The target is a ribbon-helix-helix CopG domain-containing protein from Bacillales.

Target sequence: MELAVISMKNHVENQEISRQIRDYHKKKGQPLAIRFSEELTHILLEAPCLYIPDPSMLNKDISISGTVRVYADHAEIYPQKTGSTIHLFLDSELIDELEQIRARVKNKTQDEVISELLMRGLRSYHSERKDSR

Starting nanobody, numbered sequentially along the chain, as is the target: QVQLQESGGGLVQPGGSLRLSCAASGDISSIDFVGWYRQSPGKQRELVATIIDDDLKGHVYSVKGRFTISRENAKNAWYLQMNSLKPEDTGVYYCHASPSGRKSSWGQGTQVTVSS

Predicted starting complex, target first:
Amino acid sequence: MELAVISMKNHVENQEISRQIRDYHKKKGQPLAIRFSEELTHILLEAPCLYIPDPSMLNKDISISGTVRVYADHAEIYPQKTGSTIHLFLDSELIDELEQIRARVKNKTQDEVISELLMRGLRSYHSERKDSR
Amino acid sequence: QVQLQESGGGLVQPGGSLRLSCAASGDISSIDFVGWYRQSPGKQRELVATIIDDDLKGHVYSVKGRFTISRENAKNAWYLQMNSLKPEDTGVYYCHASPSGRKSSWGQGTQVTVSS
């Protein structure tokens, strides 16, 4: 599993940022690993998703490895995606159903809704094709 | 406000050992980041060891294996055990604490001199 990574210079302001991110992860019950670089020059924060309690914390002295999503009151950093794009023609009835689903869900992009539906379909498909184990 | 007082410095021969202590007083709540810095003559103060909470420790390469930072929460104290001391370790050693949501604090420093 890939990790999102923040690297920041190890000085007092960034120590405070590290502490706030750590406390936010604890509050959310989400994993976080904190490490120091070899000469203690940098603090490294690593997680499958980094939760940032204040988007302004992502200042110029912080290096980010991952995809950043900024919300009004927090930010999230995901690992850099791997994969491919596919193009599908969907008839108007299916598009209408997808848009109805999007209208009911909160804070999700079209790609997120489609991905969730695909994952649910895959789970259903695998359950219907049970192998002996 | 956190006040820090270092102790334990002194003159020691190469290969010897010292244990530095940093005692915190005043507003000691939520002290999460603590470090030991040293300042050699004519140089900037540099971090040599750090601890977050009770257990996440880091040491610079030049002291790794020789120095160990530790914390004793019951006494609001931190320690730097310095073994196999070298002349290069000579300097003033400072304790630094970074409490949550408040300004960081420095101690006054304690002199460590390693010479024959």

All structures and binding outcomes described here are computed predictions rather than measurements.

The first design combines D32E in CDR1 with H96M and S100F in CDR3. It is predicted to bind more weakly than the starting nanobody, which remains the template, the best design so far. In the template, D32 forms salt bridges with the target's R19 and R22, S100 rests against R19, and H96 grazes V12. The variant cannot be placed reliably on the target, so the loss cannot be traced to any one side chain.

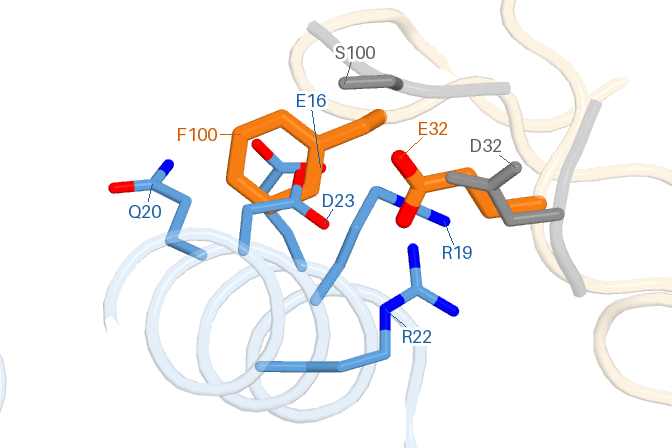
S100F and D32E laid onto the earlier pose near target R19 and R22, with old side chains in gray, new ones in orange and target residues in blue. Each close-up shows one of several predicted models, with close polar atoms joined by dashes; only those that persist from model to model count as bonds in the text.

If D32F and F33L in CDR1 are made together with S104E in CDR3, the template is expected to be far outperformed as a binder. F32 gives up the salt bridges but spreads over the target's Q15, S18, R19, R22 and I34. An aromatic ring can lie against the long stems of arginines, which may be worth more here than exposed ion pairs. L33 keeps target Q15 and trades R19 for F36, while E104 meets V12 as the serine did. The binder's S98 loses a backbone hydrogen bond to R19. All three changes pass into the new template.

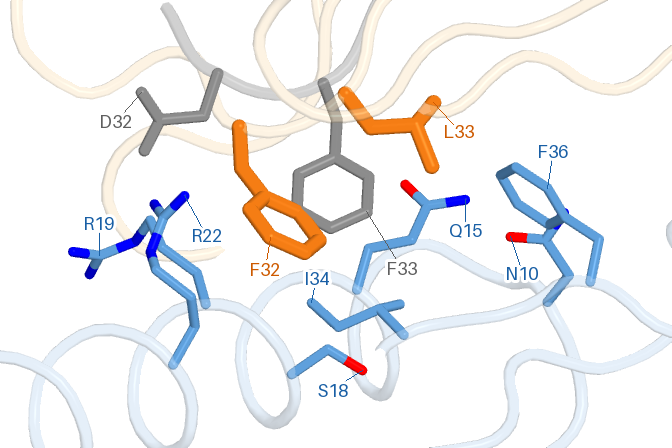
D32F and F33L with target Q15, S18, R19, R22, I34 and F36.

With P99L, S100T and R102A, all in CDR3, the binder is predicted to hold the target more avidly. L99 only brushes target E16, where the proline lay against both Q15 and E16. However, T100 now has a steady contact with R19, and A102 settles against E13 and E16, closer than the arginine came. Elsewhere, the binder's T50 gains target L40 and its S98 loses a hydrogen bond to Q15. The loop may simply fit the helix better, though the credit cannot be divided. This design becomes the template.

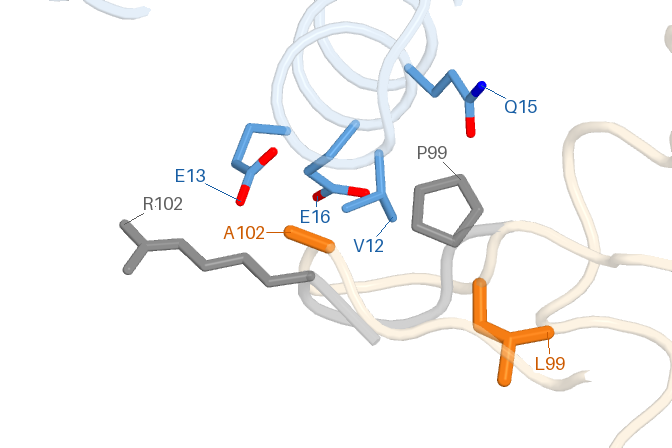
R102A and P99L beside target V12, E13, Q15 and E16.

Variant E104L behaves in the modelling as a compromised binder. Leucine might seem the natural partner for the target's V12, but glutamate already touches that residue, and the only addition is a contact between the binder's A102 and V12. The contacts do not explain the decline, and E104 stays.

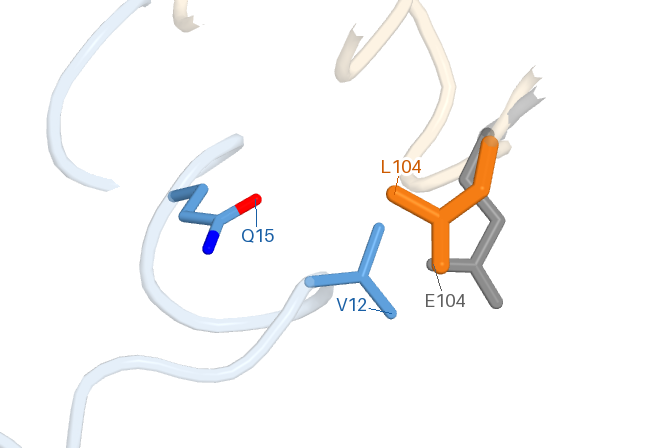
E104L beside target V12 and Q15.

The next design joins K57W in CDR2 to S98N and K103W in CDR3, and its predicted binding is far weaker than the template's. W57 reaches the target's K26, Q30 and P31, N98 hydrogen-bonds to Q15, and W103 stays at the fringe of V12. The whole binder shifts, bringing its D54 and L56 to target K26 and its S62 to F36. The move costs the salt bridge from D53 to target R22, along with the contacts of T50 with L40 and L56 with I34. The new contacts apparently do not repay those displaced, and the template is retained.

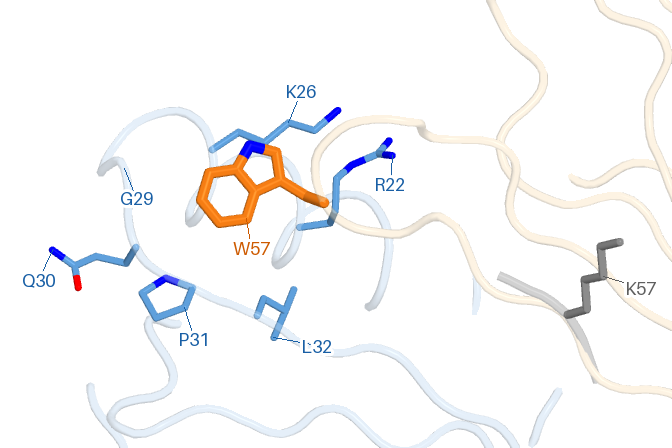
K57W near target K26, Q30 and P31, with the old binder laid onto the new pose.

If L33F restores the original CDR1 residue, the template is expected to remain the better binder. Phenylalanine keeps leucine's contacts with the target's Q15 and F36 and also reaches I43. Touching more of the target is therefore no assurance of improvement. The flexible leucine may fit this space more comfortably than a rigid ring, although the contacts show no specific defect.

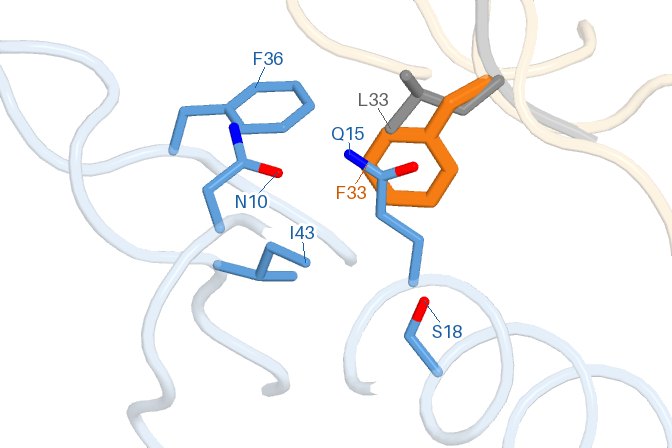
L33F among target Q15, F36 and I43.

With S98D in CDR3, the binder is likely to bind far less avidly. Serine sits against the target's Q15, whereas the aspartate variant finds no dependable binding position. A plausible reason is that the change presses a charge, costly to strip of water, against a helix already bearing E13 and E16. Since this change stands alone, it marks S98 as a sensitive position, and the serine is kept.

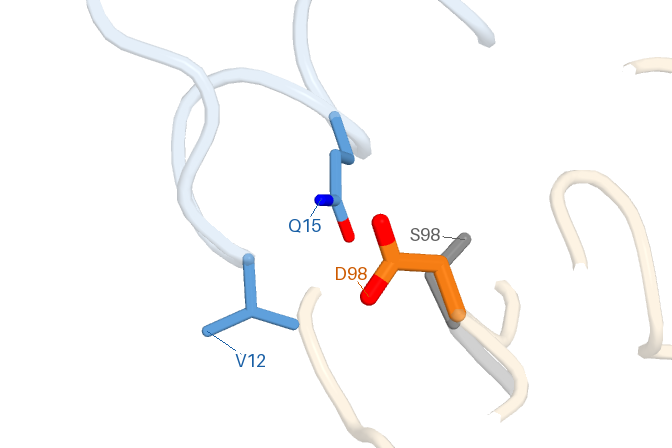
S98D laid onto the earlier pose beside target V12 and Q15.

Variant F32Y, L33F and A102T emerges from the calculation as a poorer binder than the template. Y32 preserves the ring's contacts and adds a hydrogen bond to the target's S18. F33 again reaches I43, and T102 exchanges E16 for V12 while keeping E13. The binder's S98 gains a hydrogen bond to Q15, but its T50 loses L40. Because L33F is unfavorable by itself, this result says little against tyrosine at 32. None of the changes is carried forward.

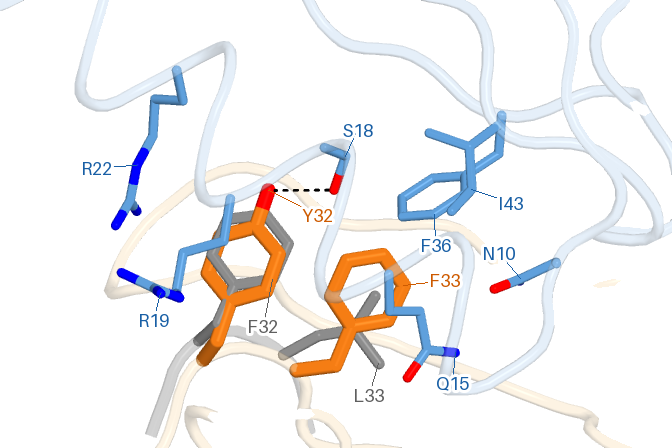
F32Y and L33F with target Q15, S18, R19, R22, F36 and I43.

Evaluated alone, T50V in CDR2 gives a binder predicted to be about as strong as the template. Valine has nearly the shape of threonine, with a methyl in place of the hydroxyl, and it rests on the same target residues, F36 and L40. This hydrophobic patch seems to need the compact, branched shape and not the hydroxyl. With no clear gain, T50 stays.

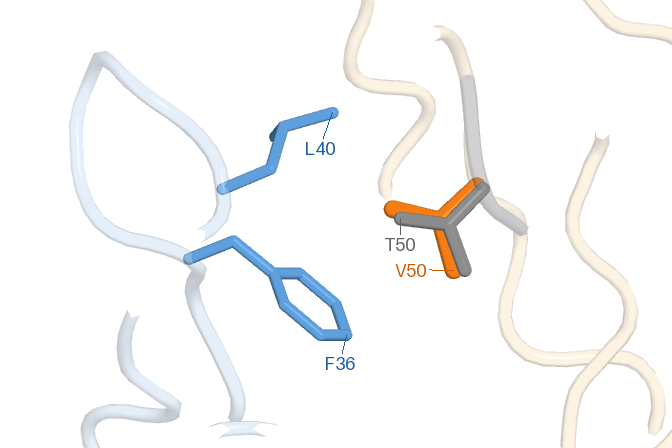
T50V against target F36 and L40.

If L33D, D53G and A102T are introduced, the template is predicted to be the better binder by a wide margin. No reliable complex is obtained. In chemical terms, D33 puts a charge where leucine met the target's Q15 and F36, G53 removes the CDR2 carboxylate that paired with R22, and T102 adds bulk beside E13 and E16. Any of these could contribute, and all are discarded.

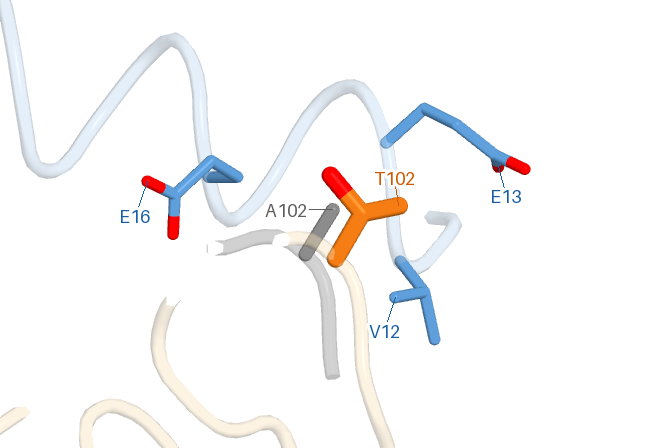
A102T near target V12, E13 and E16.

With F32L, L99T and E104K, the binder is expected to be much less avid, so the template stands. Here too the model cannot settle on a placement. Leucine at 32 lacks the flat face that covered the target's Q15, S18, R19 and R22, and lysine at 104 reverses the charge beside V12. The replaced L99 had only a glancing contact with E16. The lost ring is a reasonable suspect, but this design does not isolate it.

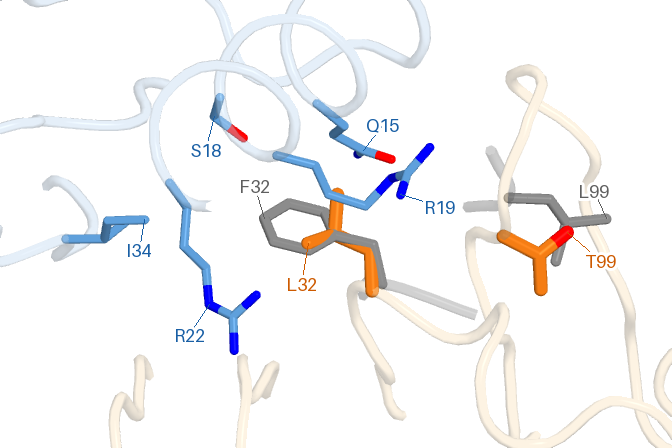
F32L and L99T with target Q15, S18, R19, R22 and I34.

Variant D53L, L56E and G101E behaves in prediction as roughly the template's equal. L53 replaces the salt bridge to target R22 with a backbone hydrogen bond, and E56 leaves I34 for a faint contact with K26. E101 keeps the hydrogen bond to E16, which comes from the backbone and needs no particular side chain. The binder's D54 pairs with K26, its S62 meets F36 and its K64 meets E39, while T50 and V60 both lose L40. Gains and losses seem to cancel, suggesting that the D53 salt bridge is replaceable. The template is unchanged.

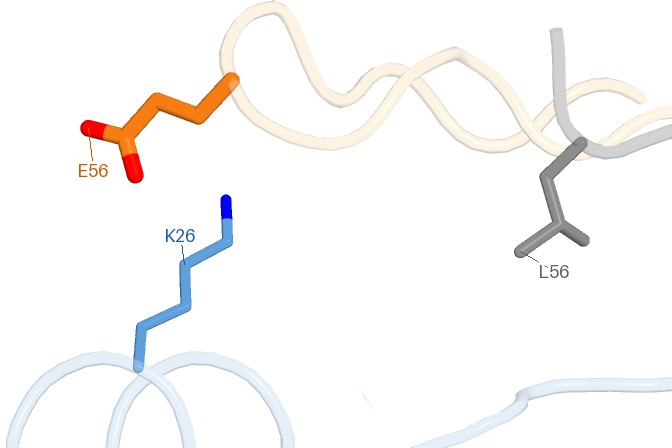
L56E near target K26, with the old binder laid onto the new pose.

The combination of F32N, S98G and A102G is computed to bind far more weakly than the template. N32 hydrogen-bonds to the target's R19 and touches E16, but abandons Q15, S18 and R22. Both glycines merely skim the helix that serine and alanine rested on, and the binder's T50 loses target L40. Smaller side chains and a floppier CDR3 probably loosen the fit more than the new hydrogen bond can offset. These changes are dropped.

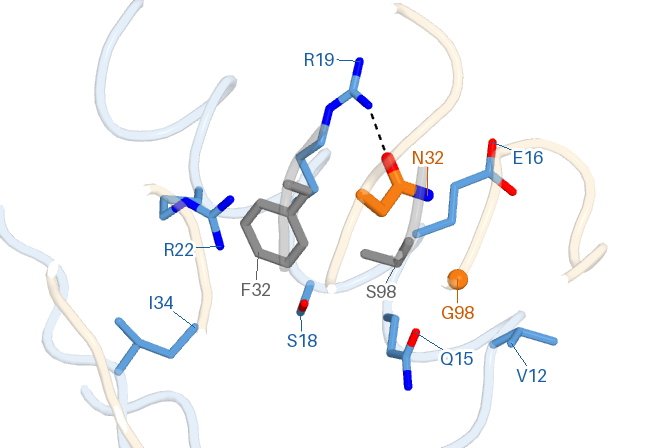
F32N and S98G beside target V12, Q15, E16, S18, R19 and R22.

If T50D is made, the template is expected to remain much the stronger binder. The variant has no trustworthy position on the target. Threonine and valine both sit well on the target's F36 and L40, whereas aspartate would bring a carboxylate against side chains that cannot replace its water. The position appears to tolerate a hydroxyl but not a negative charge.

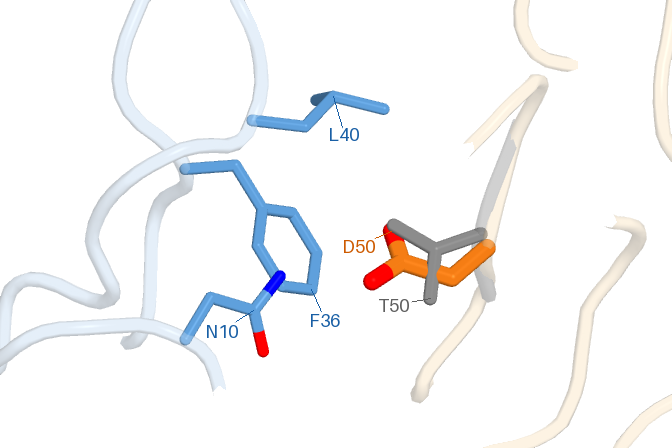
T50D laid onto the earlier pose beside target F36 and L40.

With D53E, S98L and G101E, modelled binding becomes far less avid, and the template is kept. E53 retains the charge yet holds target R22 only through a backbone hydrogen bond. L98 touches V12 and Q15, and E101 preserves its backbone bond to E16. The binder shifts, so that its D54 meets R22, D55 pairs with K26 and A102 bonds to E16, while F32 loses Q15, T50 loses L40 and L56 loses I34. Since G101E and loss of the D53 salt bridge were tolerated in another combination, suspicion falls on the bulkier residue at 98, without proof.

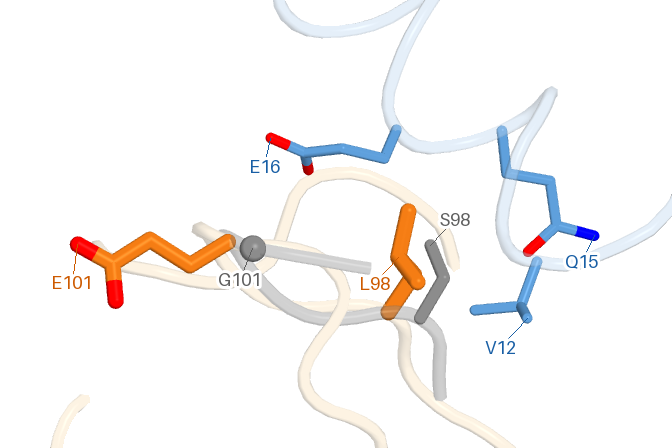
S98L and G101E beside target V12, Q15 and E16.

Variant I52F, in CDR2, behaves as an improved binder in the prediction. Like isoleucine, the phenylalanine lies against the target's F36, but now one aromatic ring meets another. The binder's D54 gains a salt bridge to R22 and its S98 a hydrogen bond to Q15, while F32 lets go of S18 and R22, and L33 of F36. The gain belongs to this single change, though it may arise from the ring contact, the surrounding adjustments or both. F52 is carried forward.

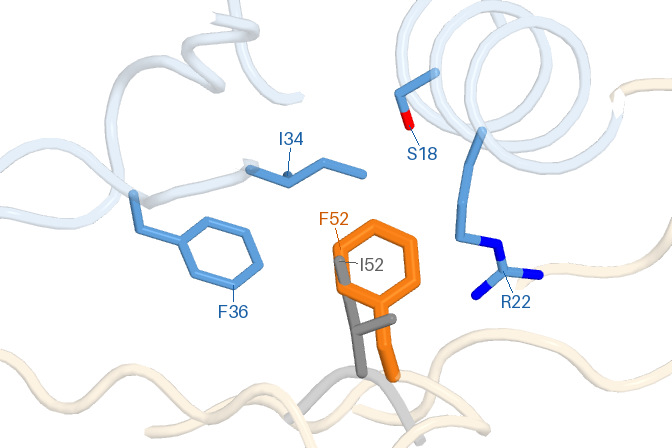
I52F with target S18, R22, I34 and F36.

This last template is the best design overall. It carries D32F, F33L, I52F, P99L, S100T, R102A and S104E, has a confidently modelled interface, and is predicted to bind far better than the starting nanobody.

Final sequence: QVQLQESGGGLVQPGGSLRLSCAASGDISSIFLVGWYRQSPGKQRELVATIFDDDLKGHVYSVKGRFTISRENAKNAWYLQMNSLKPEDTGVYYCHASLTGAKESWGQGTQVTVSS

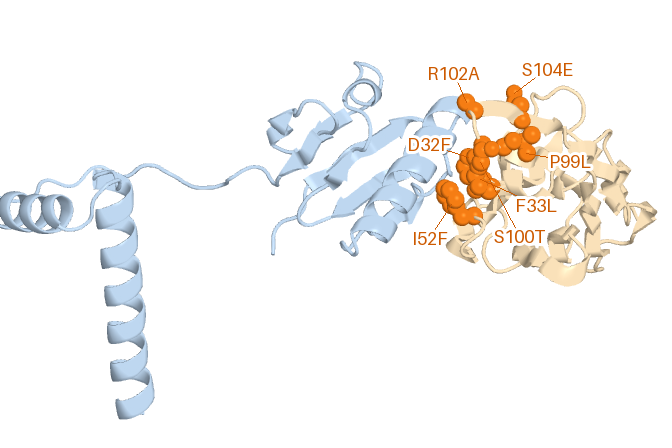
The whole final complex, with the target in pale blue, the binder in pale orange and side chains that differ from the start as orange spheres.

The predictions favor a binder that covers two regions of this target. On the hydrophobic surface formed by target I34, F36 and L40, they favor an aromatic ring at binder position 52 and a compact, uncharged threonine or valine at 50, supported by L56 and the framework residues L47 and V60. Along the target helix from V12 to R22, they favor phenylalanine at 32, over Q15 and R19, and leucine rather than phenylalanine at 33. The binder's D53 and D54 supply acidic partners for R22, although D53 can be traded for other contacts.

In CDR3, the preferred arrangement has serine at 98 against target Q15, threonine at 100 against R19, the backbone of 101 bonded to E16, alanine at 102 against E13 and E16, and glutamate rather than leucine at 104 beside V12. The support for F32, T100 and A102 comes only from combined changes. The clearest thing to avoid is aspartate at 50 or 98, and every design that replaces S98 fares far worse in prediction. Added bulk or hydrogen bonds also deserve caution when they come at the cost of the existing fit.